Redesigning a nanobody against an Enterobacterales glycosyltransferase

We start with a nanobody modelled against a glycosyltransferase from Enterobacterales, with its second binding loop, CDR2, and its framework making much of the contact. Every structure here, and every rise, fall or tie, is a computed estimate rather than a measurement.

Target: MKHYIGIKIDHNFVDSNKDRTILHIARLVEKKGTTYLIDAIKKIENHLDGFVVNIVGDGPLFNELKGKIESLGLDRHIKMLGEIPHEQVMNLVKTSSMLIVPSVTAKSGDSEGLPTVILEASANQVPVIGTYHAGIPEAIRDEVTGYLIDEKDINALGERIKFLIQNENLRNTLGKNARNLMCEKFDLDKQSFLLEQEYERLINEK

Starting nanobody: EVQLVESGGGLVQAGGSLRLSCVASGIDGKLIAMAWYRQPPGNERDWVATIVFSFIFYADSVKGRFTVSRDNAKNTLYLQMNSLEPEDTATYYCWDDPREIWGQGTLVTVSS

In silico complex, binder last:
Amino acid sequence: MKHYIGIKIDHNFVDSNKDRTILHIARLVEKKGTTYLIDAIKKIENHLDGFVVNIVGDGPLFNELKGKIESLGLDRHIKMLGEIPHEQVMNLVKTSSMLIVPSVTAKSGDSEGLPTVILEASANQVPVIGTYHAGIPEAIRDEVTGYLIDEKDINALGERIKFLIQNENLRNTLGKNARNLMCEKFDLDKQSFLLEQEYERLINEK
Amino acid sequence: EVQLVESGGGLVQAGGSLRLSCVASGIDGKLIAMAWYRQPPGNERDWVATIVFSFIFYADSVKGRFTVSRDNAKNTLYLQMNSLEPEDTATYYCWDDPREIWGQGTLVTVSS
């Protein structure tokens, strides 16, 4: 499912072409915390300023989450895209203003390790809001490359999303810092080429 | 069909070392993003470490004691565990993140 990195790595900050979109990519299971993103968007629905939330993925919670979006009146703000081709996923990663990874420990004890989509977003200068959960804090430097919030803290999640909505220069700065961290640890030209080879096959064969 | 098989577990005295291996068979492509988890007796599975390309990330509880490495020629992920403590006792699992496949696990017991 997960893989690394788009090709357009050295794009200038000034030339950034991000859409007014908020991205969440996950198999729709409890530990991915999609329900908390929906709740956070409800709390800030009057502050979305034309932003749309794209939820990419499928899973056992799909219908429950769709019903929740509808019951909260959020249909025009939150789009559940289901599983889509890898090329389209990569385009969303490259063009979204932020990525949200609100992972939690599920009631069953199921938890994340390190969601590698965080690294893909960072390589594309997209700031990530994640939780203090498992390996997520290893990939996000709070207030430098993105934000970290406590698990299930809907209020903090909403406030960070709203803050990024309102502050384009901040989004761009956090995204640039996120990419710089990746570049310091990686030969991104080499890794981008390898990542594209691993690609769509793994995602589409699910 | 991809399968992950861990080995190298066993009984070791506190302060000792073990090296775990996770061999992938039936692979079509490379081992890009892999992780180690552990499940202590009677507890939930905990994240230990993740390797993605050349990036390596560790849980706080194992930093400085455990080292992950990968041999792409052998399709093998390694976990070198040093300065083992009784709380490191667990079944250790290998995880292939893109393929979402778990290994069978290998038991590590650290005696006091």
């Amino acid at each position: 499912m997960k893989h690394y990195i788009g090709i357009k790595i050295d794009h200038n900050f000034v030339d950034s072409n991000k859409d007014r979109t908020i991205l969440h990519i996950a198999r729709l299971v409890e530990k991915k915390g999609t329900t908390y993103l929906i709740d956070a968007i409800k709390k800030i629905e009057n502050h979305l300023d034309g932003f749309v939330v794209n939820i990419v993925g499928d899973g056992p919670l799909f219908n429950e989450l769709k019903g929740k979006i509808e019951s909260l009146g959020l249909d025009r703000h939150i789009k559940m895209l289901g599983e889509i081709p890898h090329e389209q996923v990569m385009n969303l990663v490259k063009t979204s203003s932020m990525l949200i990874v609100p992972s939690v420990t599920a009631k069953s004890g199921d938890s994340e390790g390190l969601p590698t989509v965080i690294l893909e977003a960072s390589a594309n200068q997209v700031p990530v809001i994640g939780t203090y959960h498992a390996g997520i804090p290893e990939a996000i430097r709070d207030e430098v490359t993105g934000y970290l919030i406590d698990e299930k803290d809907i209020n903090a999640l909403g406030e960070r999303i709203k803050f990024l909505i309102q502050n384009e220069n901040l989004r761009n700065t956090l995204g640039k810092n996120a990419r710089n961290l990746m570049c310091e640890k990686f030969d991104l030209d080499k890794q981008s080429f390898l990542l594209e080879q691993e690609y769509e096959r793994l995602i589409n064969e699910k | 069909e991809v399968q992950l098989v861990e080995s190298g577990g066993g009984l070791v005295q506190a302060g000792g070392s073990l090296r775990l291996s996770c061999v992938a068979s039936g692979i079509d492509g490379k081992l890009i993003a892999m992780a180690w988890y552990r499940q202590p007796p009677g507890n939930e599975r905990d994240w230990v470490a993740t390797i993605v390309f050349s990036f390596i990330f560790y849980a706080d509880s194992v930093k400085g004691r455990f080292t992950v490495s990968r041999d792409n020629a052998k399709n093998t992920l390694y976990l070198q565990m040093n300065s083992l403590e009784p709380e490191d006792t667990a079944t250790y699992y290998c995880w292939d993140d893109p393929r979402e496949i778990w290994g069978q696990g290998t038991l590590v017991t650290v005696s006091s």

Numbering runs sequentially along each chain, with no antibody scheme. In CDR2, the binder's F53, F55 and F57 cover a largely hydrophobic target surface that includes L114, L119, F186 and L195. Framework W47 lies against target G113, A134, G135 and E138, and framework K63 forms a salt bridge with that glutamate. CDR1 reaches target E198 and R201, while D97 in CDR3 hydrogen-bonds to target T116.

1. We change E to D at position 100, in CDR3, and the variant ranks lower than the start. E100 has no lasting contact with the target, yet shortening it by one carbon leaves the complex without a reliable pose. The contacts don't explain this, and we keep E100.

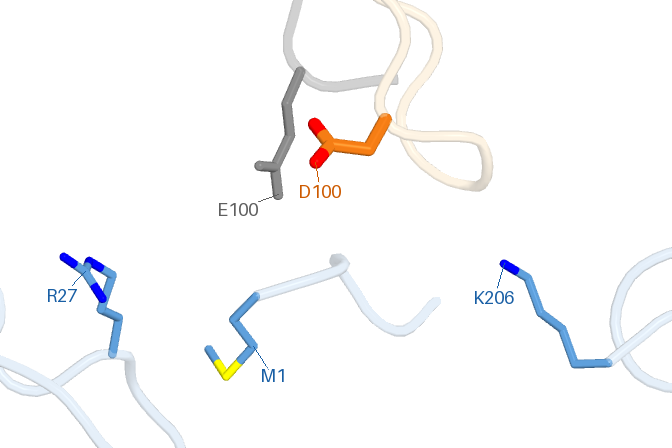
E to D at position 100 near target M1, R27 and K206, with the old side chain gray, the new one orange and target residues blue. Here and below, any dashes link polar atoms that lie close in one sampled model; only those that persist from model to model count as bonds in the text.

2. Two CDR2 changes come together, F to V at position 53 and F to Y at position 55, and the modelled interaction gets weaker. The original rings cover target M182, K185, F186 and L195, whereas the variant cannot be placed with confidence. Lost bulk at 53 or an added hydroxyl at 55 could be responsible. Neither stays.

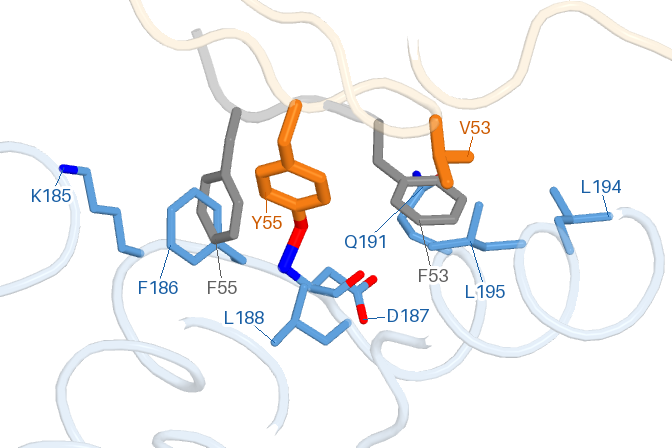
F to V at position 53 and F to Y at position 55, with target residues including K185, F186 and L195.

3. Next come K to D at position 30, in CDR1, and S to D at position 54, in CDR2, for a predicted gain. Before, K30 grazes target E198 and S54 rests on target F186; neither aspartate finds a steady partner. The nanobody shifts, taking its I32 off target E198 and its F53 off target F186 and L195. These losses don't account for the gain, and neither change can be credited alone. This becomes the best design so far.

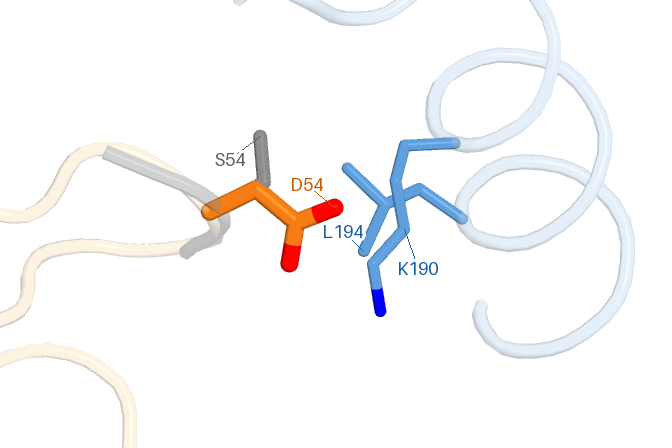
S to D at position 54 near target K190 and L194, with the two binders superimposed.

4. With A to N at position 33, in CDR1, the ranking is essentially unchanged. The alanine makes no regular contact, and the asparagine only brushes target T116. In a shifted pose, binder R19 forms a salt bridge with target E200 and binder T67 meets target E196, to no net benefit. We keep alanine.

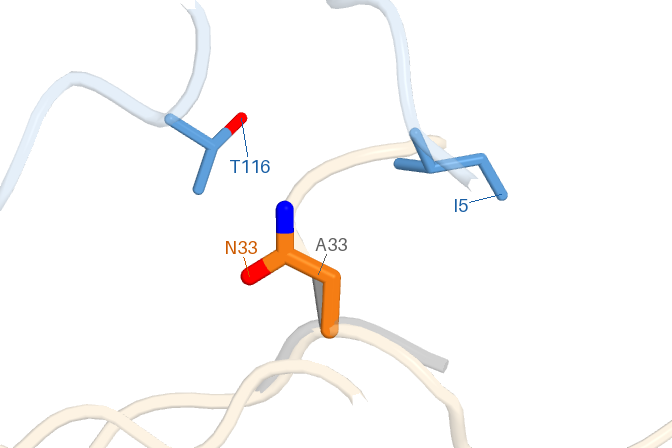
A to N at position 33, overlaid beside target I5 and T116.

5. Changing D to Q at position 97, in CDR3, is predicted to destabilize the complex. Glutamine preserves the hydrogen bond to target T116 and also packs against it, but the pose moves and binder W47 loses target L114. The longer, neutral side chain may keep its bond at the expense of the fit elsewhere. D97 stays.

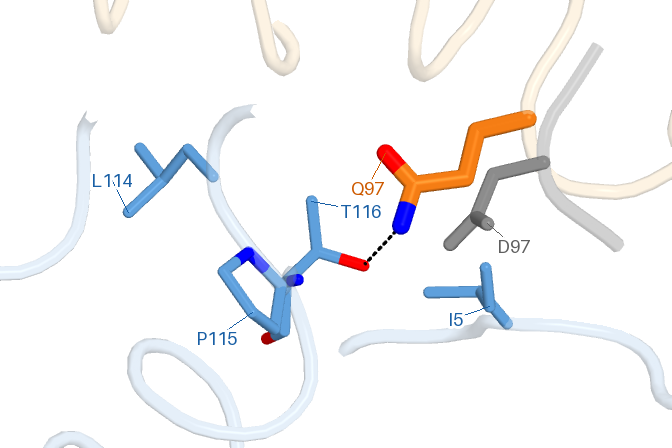
D to Q at position 97, with target I5, L114, P115 and T116.

6. F to L at position 57, in CDR2, brings a large predicted loss. The phenylalanine sits among target L114, L119, E138 and K185; with leucine, no dependable pose emerges. Leucine is also hydrophobic, so the ring's size and flat shape probably matter. We keep F57.

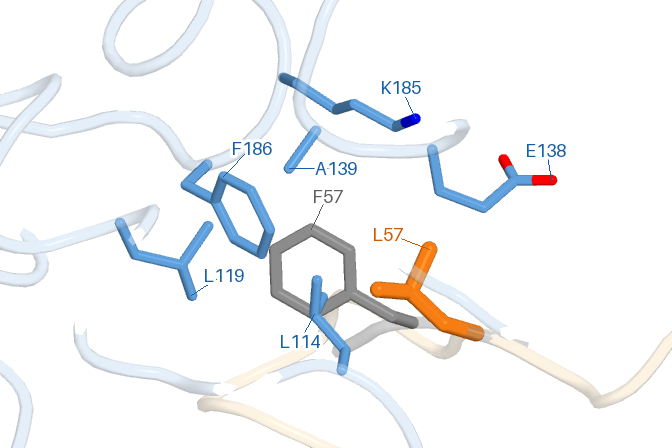
F to L at position 57 among target L114, L119, E138, A139, K185 and F186.

7. This variant pairs D to S at position 30 with P to T at position 98, in CDR3, and is predicted to bind worse. Neither residue at 30 engages the target. At 98, a glancing contact with target H3 gives way to equally faint ones with K2 and Y4 as the pose shifts. Such slight contacts offer little explanation, and both changes are dropped.

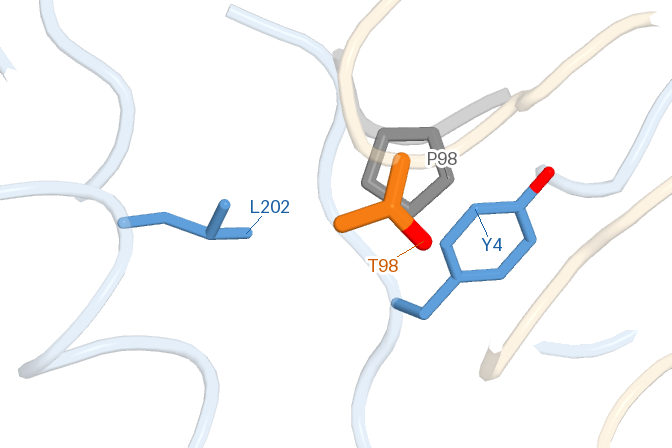
P to T at position 98, overlaid near target Y4 and L202.

8. With P to R at position 98, the modelled interaction gets stronger. The proline just reaches target H3, while the arginine has no persistent contact at all. A change in loop flexibility or charge might contribute, but the contacts give no reason. R98 joins the best design so far.

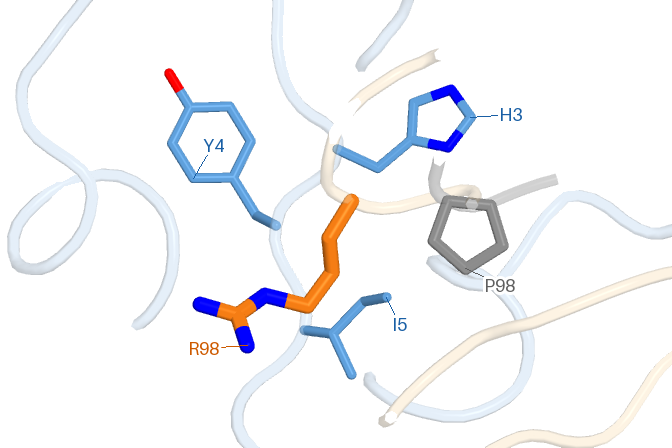
P to R at position 98, with target H3, Y4 and I5.

9. A to N at position 33 returns, now alongside R98, and ranks lower. Again the asparagine skims target T116 where alanine has no steady contact, which doesn't explain the drop. A change that is neutral in one background can evidently cost something in another. A33 remains.

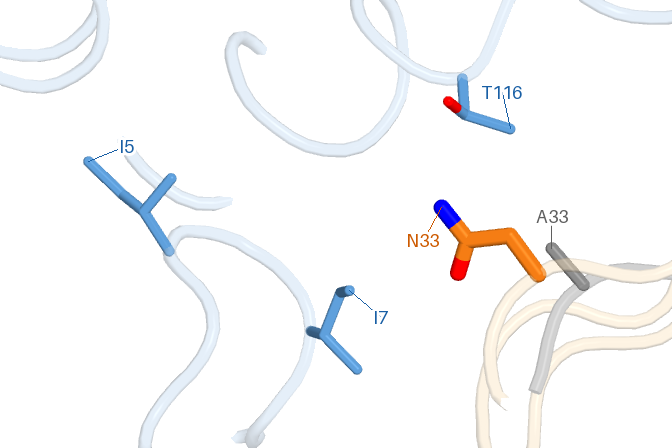
A to N at position 33, with target I5, I7 and T116.

10. We combine T to W at position 50 with Y to H at position 58, both in CDR2, and the variant is predicted to bind far worse. T50 rests on target L114 and Y58 hardly reaches target E138; afterward, the placement is uncertain. Tryptophan may be too bulky beside L114, though the histidine could share the blame. We keep neither.

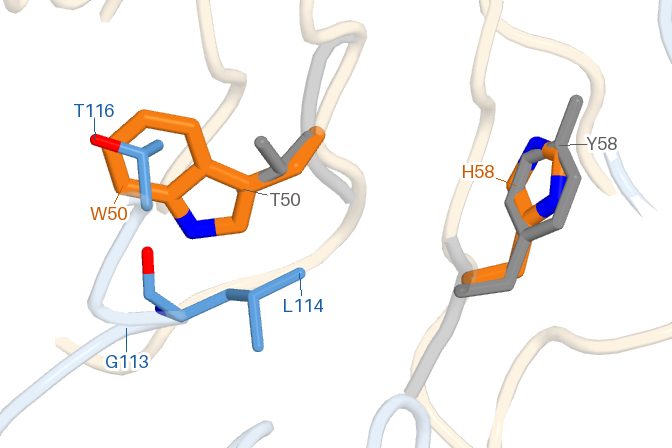
T to W at position 50 and Y to H at position 58, overlaid with target G113, L114 and T116.

11. Y to D at position 58 gives a predicted loss. Both residues make only marginal contact with target E138, but the pose shifts: binder V52 leaves target T116, and binder I56 loses its backbone hydrogen bond to target D189. The tyrosine may help support CDR2, and an acid near E138 may be unwelcome. Y58 stays.

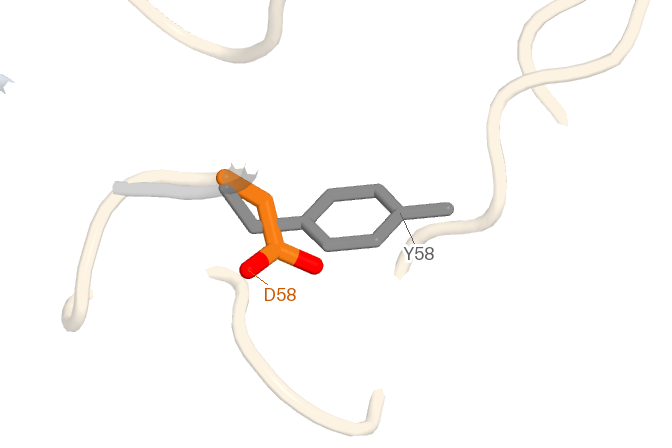
Y to D at position 58, with the two binders superimposed.

12. D to P at position 97 is predicted to destabilize the complex severely. In the best design so far, the aspartate only lightly touches target T116, and the proline variant has no trustworthy pose. Proline restricts the backbone and cannot donate a hydrogen bond, so it may distort the start of CDR3. We keep aspartate.

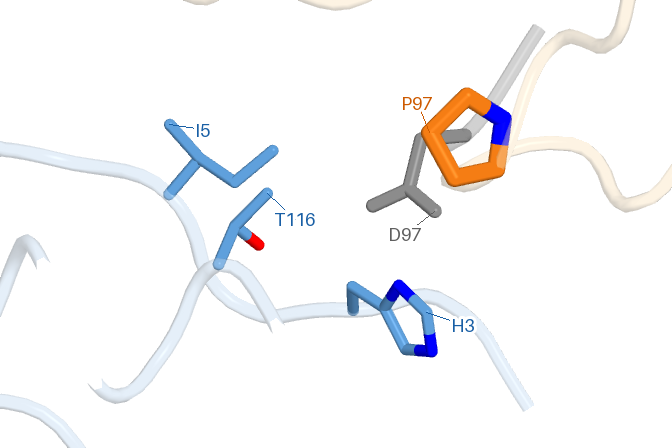
D to P at position 97, overlaid with target H3, I5 and T116.

13. With I to E at position 56 and F to V at position 57, the variant ranks far lower. The backbone hydrogen bonds from position 56 to target K185 and D189 disappear. Valine keeps target E138 but gives up L114, L119, A139 and K185. As the pose moves, binder D97 gains a hydrogen bond to target T116 and binder D60 escapes the like charge of target E138, but binder W47 and F55 lose packing. The result fits a need for the ring at 57, although the glutamate may hurt too. Both changes are discarded.

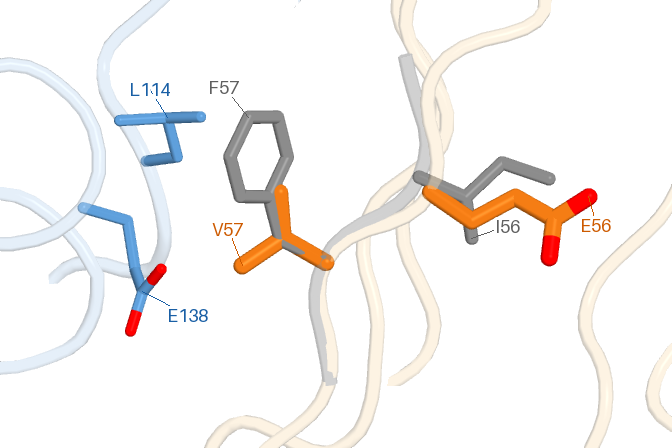
I to E at position 56 and F to V at position 57, overlaid with target L114 and E138.

14. F to Y at position 53 with F to L at position 55 is predicted to stabilize the complex. By now F53 lies on target I5 and I7; tyrosine keeps these, adds Y4 and hydrogen-bonds to the backbone of I5. Leucine holds target K185 and F186 while releasing I7 and M182, and binder D97 regains its hydrogen bond to target T116. The new hydroxyl is a plausible contributor, but its effect isn't isolated. Both changes enter the best design so far.

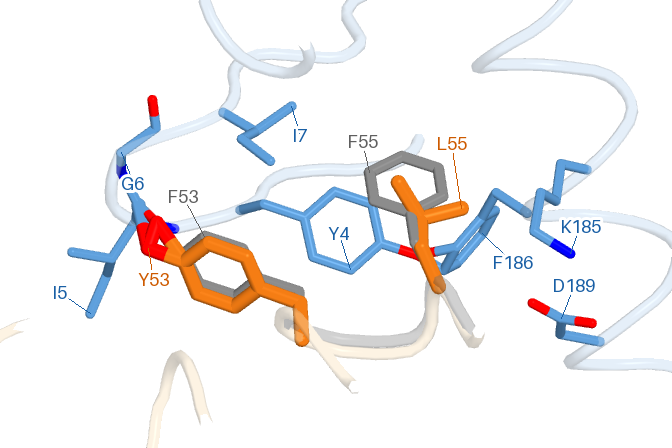
F to Y at position 53 and F to L at position 55, with target residues including Y4, I5, I7, K185 and F186.

15. V to A at position 52, in CDR2, is predicted to bind better. Valine packs against target T116 and L119, which alanine scarcely reaches. Its neighbors adjust: binder Y53 trades its bond to the target I5 backbone for packing and a hydrogen bond with target E120, and binder D54 settles against I5. The smaller side chain may give the loop room to seat itself. We keep A52.

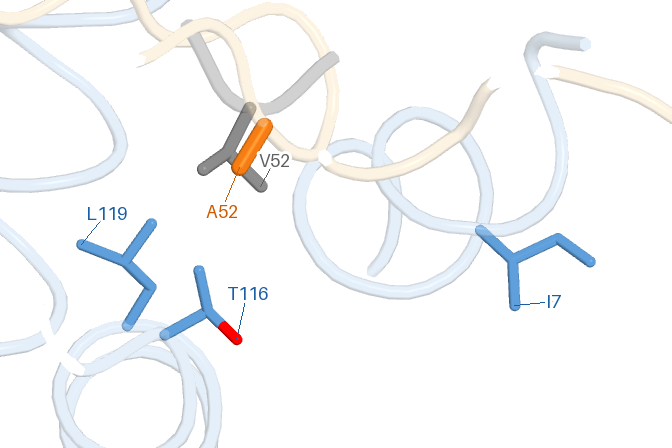
V to A at position 52, with target I7, T116 and L119.

This last variant is the best overall, ranking far higher than the start, with a confidently predicted interface. It carries K to D at position 30, V to A at 52, F to Y at 53, S to D at 54, F to L at 55 and P to R at 98.

Final nanobody: EVQLVESGGGLVQAGGSLRLSCVASGIDGDLIAMAWYRQPPGNERDWVATIAYDLIFYADSVKGRFTVSRDNAKNTLYLQMNSLEPEDTATYYCWDDRREIWGQGTLVTVSS

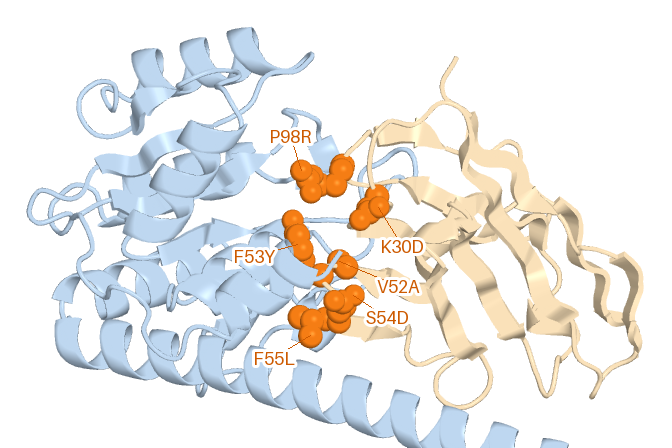
The final complex, with the target pale blue, the binder pale orange and side chains that differ from the start as orange spheres.

So what does this target want? The predictions favor a CDR2 fitted against its helical surface. They favor phenylalanine at binder position 57, among target L114, L119, E138, A139 and K185, and a small residue at 52. Tyrosine at 53, bonded to target E120, works as a pair with leucine at 55, on target L119, K185 and F186. Between them, D54 rests on target I5 and F186, while I56 offers its backbone to target K185 and D189.

Around this core, binder Y37, E44, W47 and T50 cover the target's glycine-rich loops, and K63 pairs with target E138, although of these only T50 is ever varied. The predictions also favor aspartate at 97, facing target T116, and arginine at 98, despite its lack of steady contact. They argue against smaller aliphatic residues at 57, glutamine or proline at 97, aspartate at 58 or 100 and, less firmly, asparagine at 33. Tryptophan at 50 and glutamate at 56 are suspect too, though each appears only alongside another change.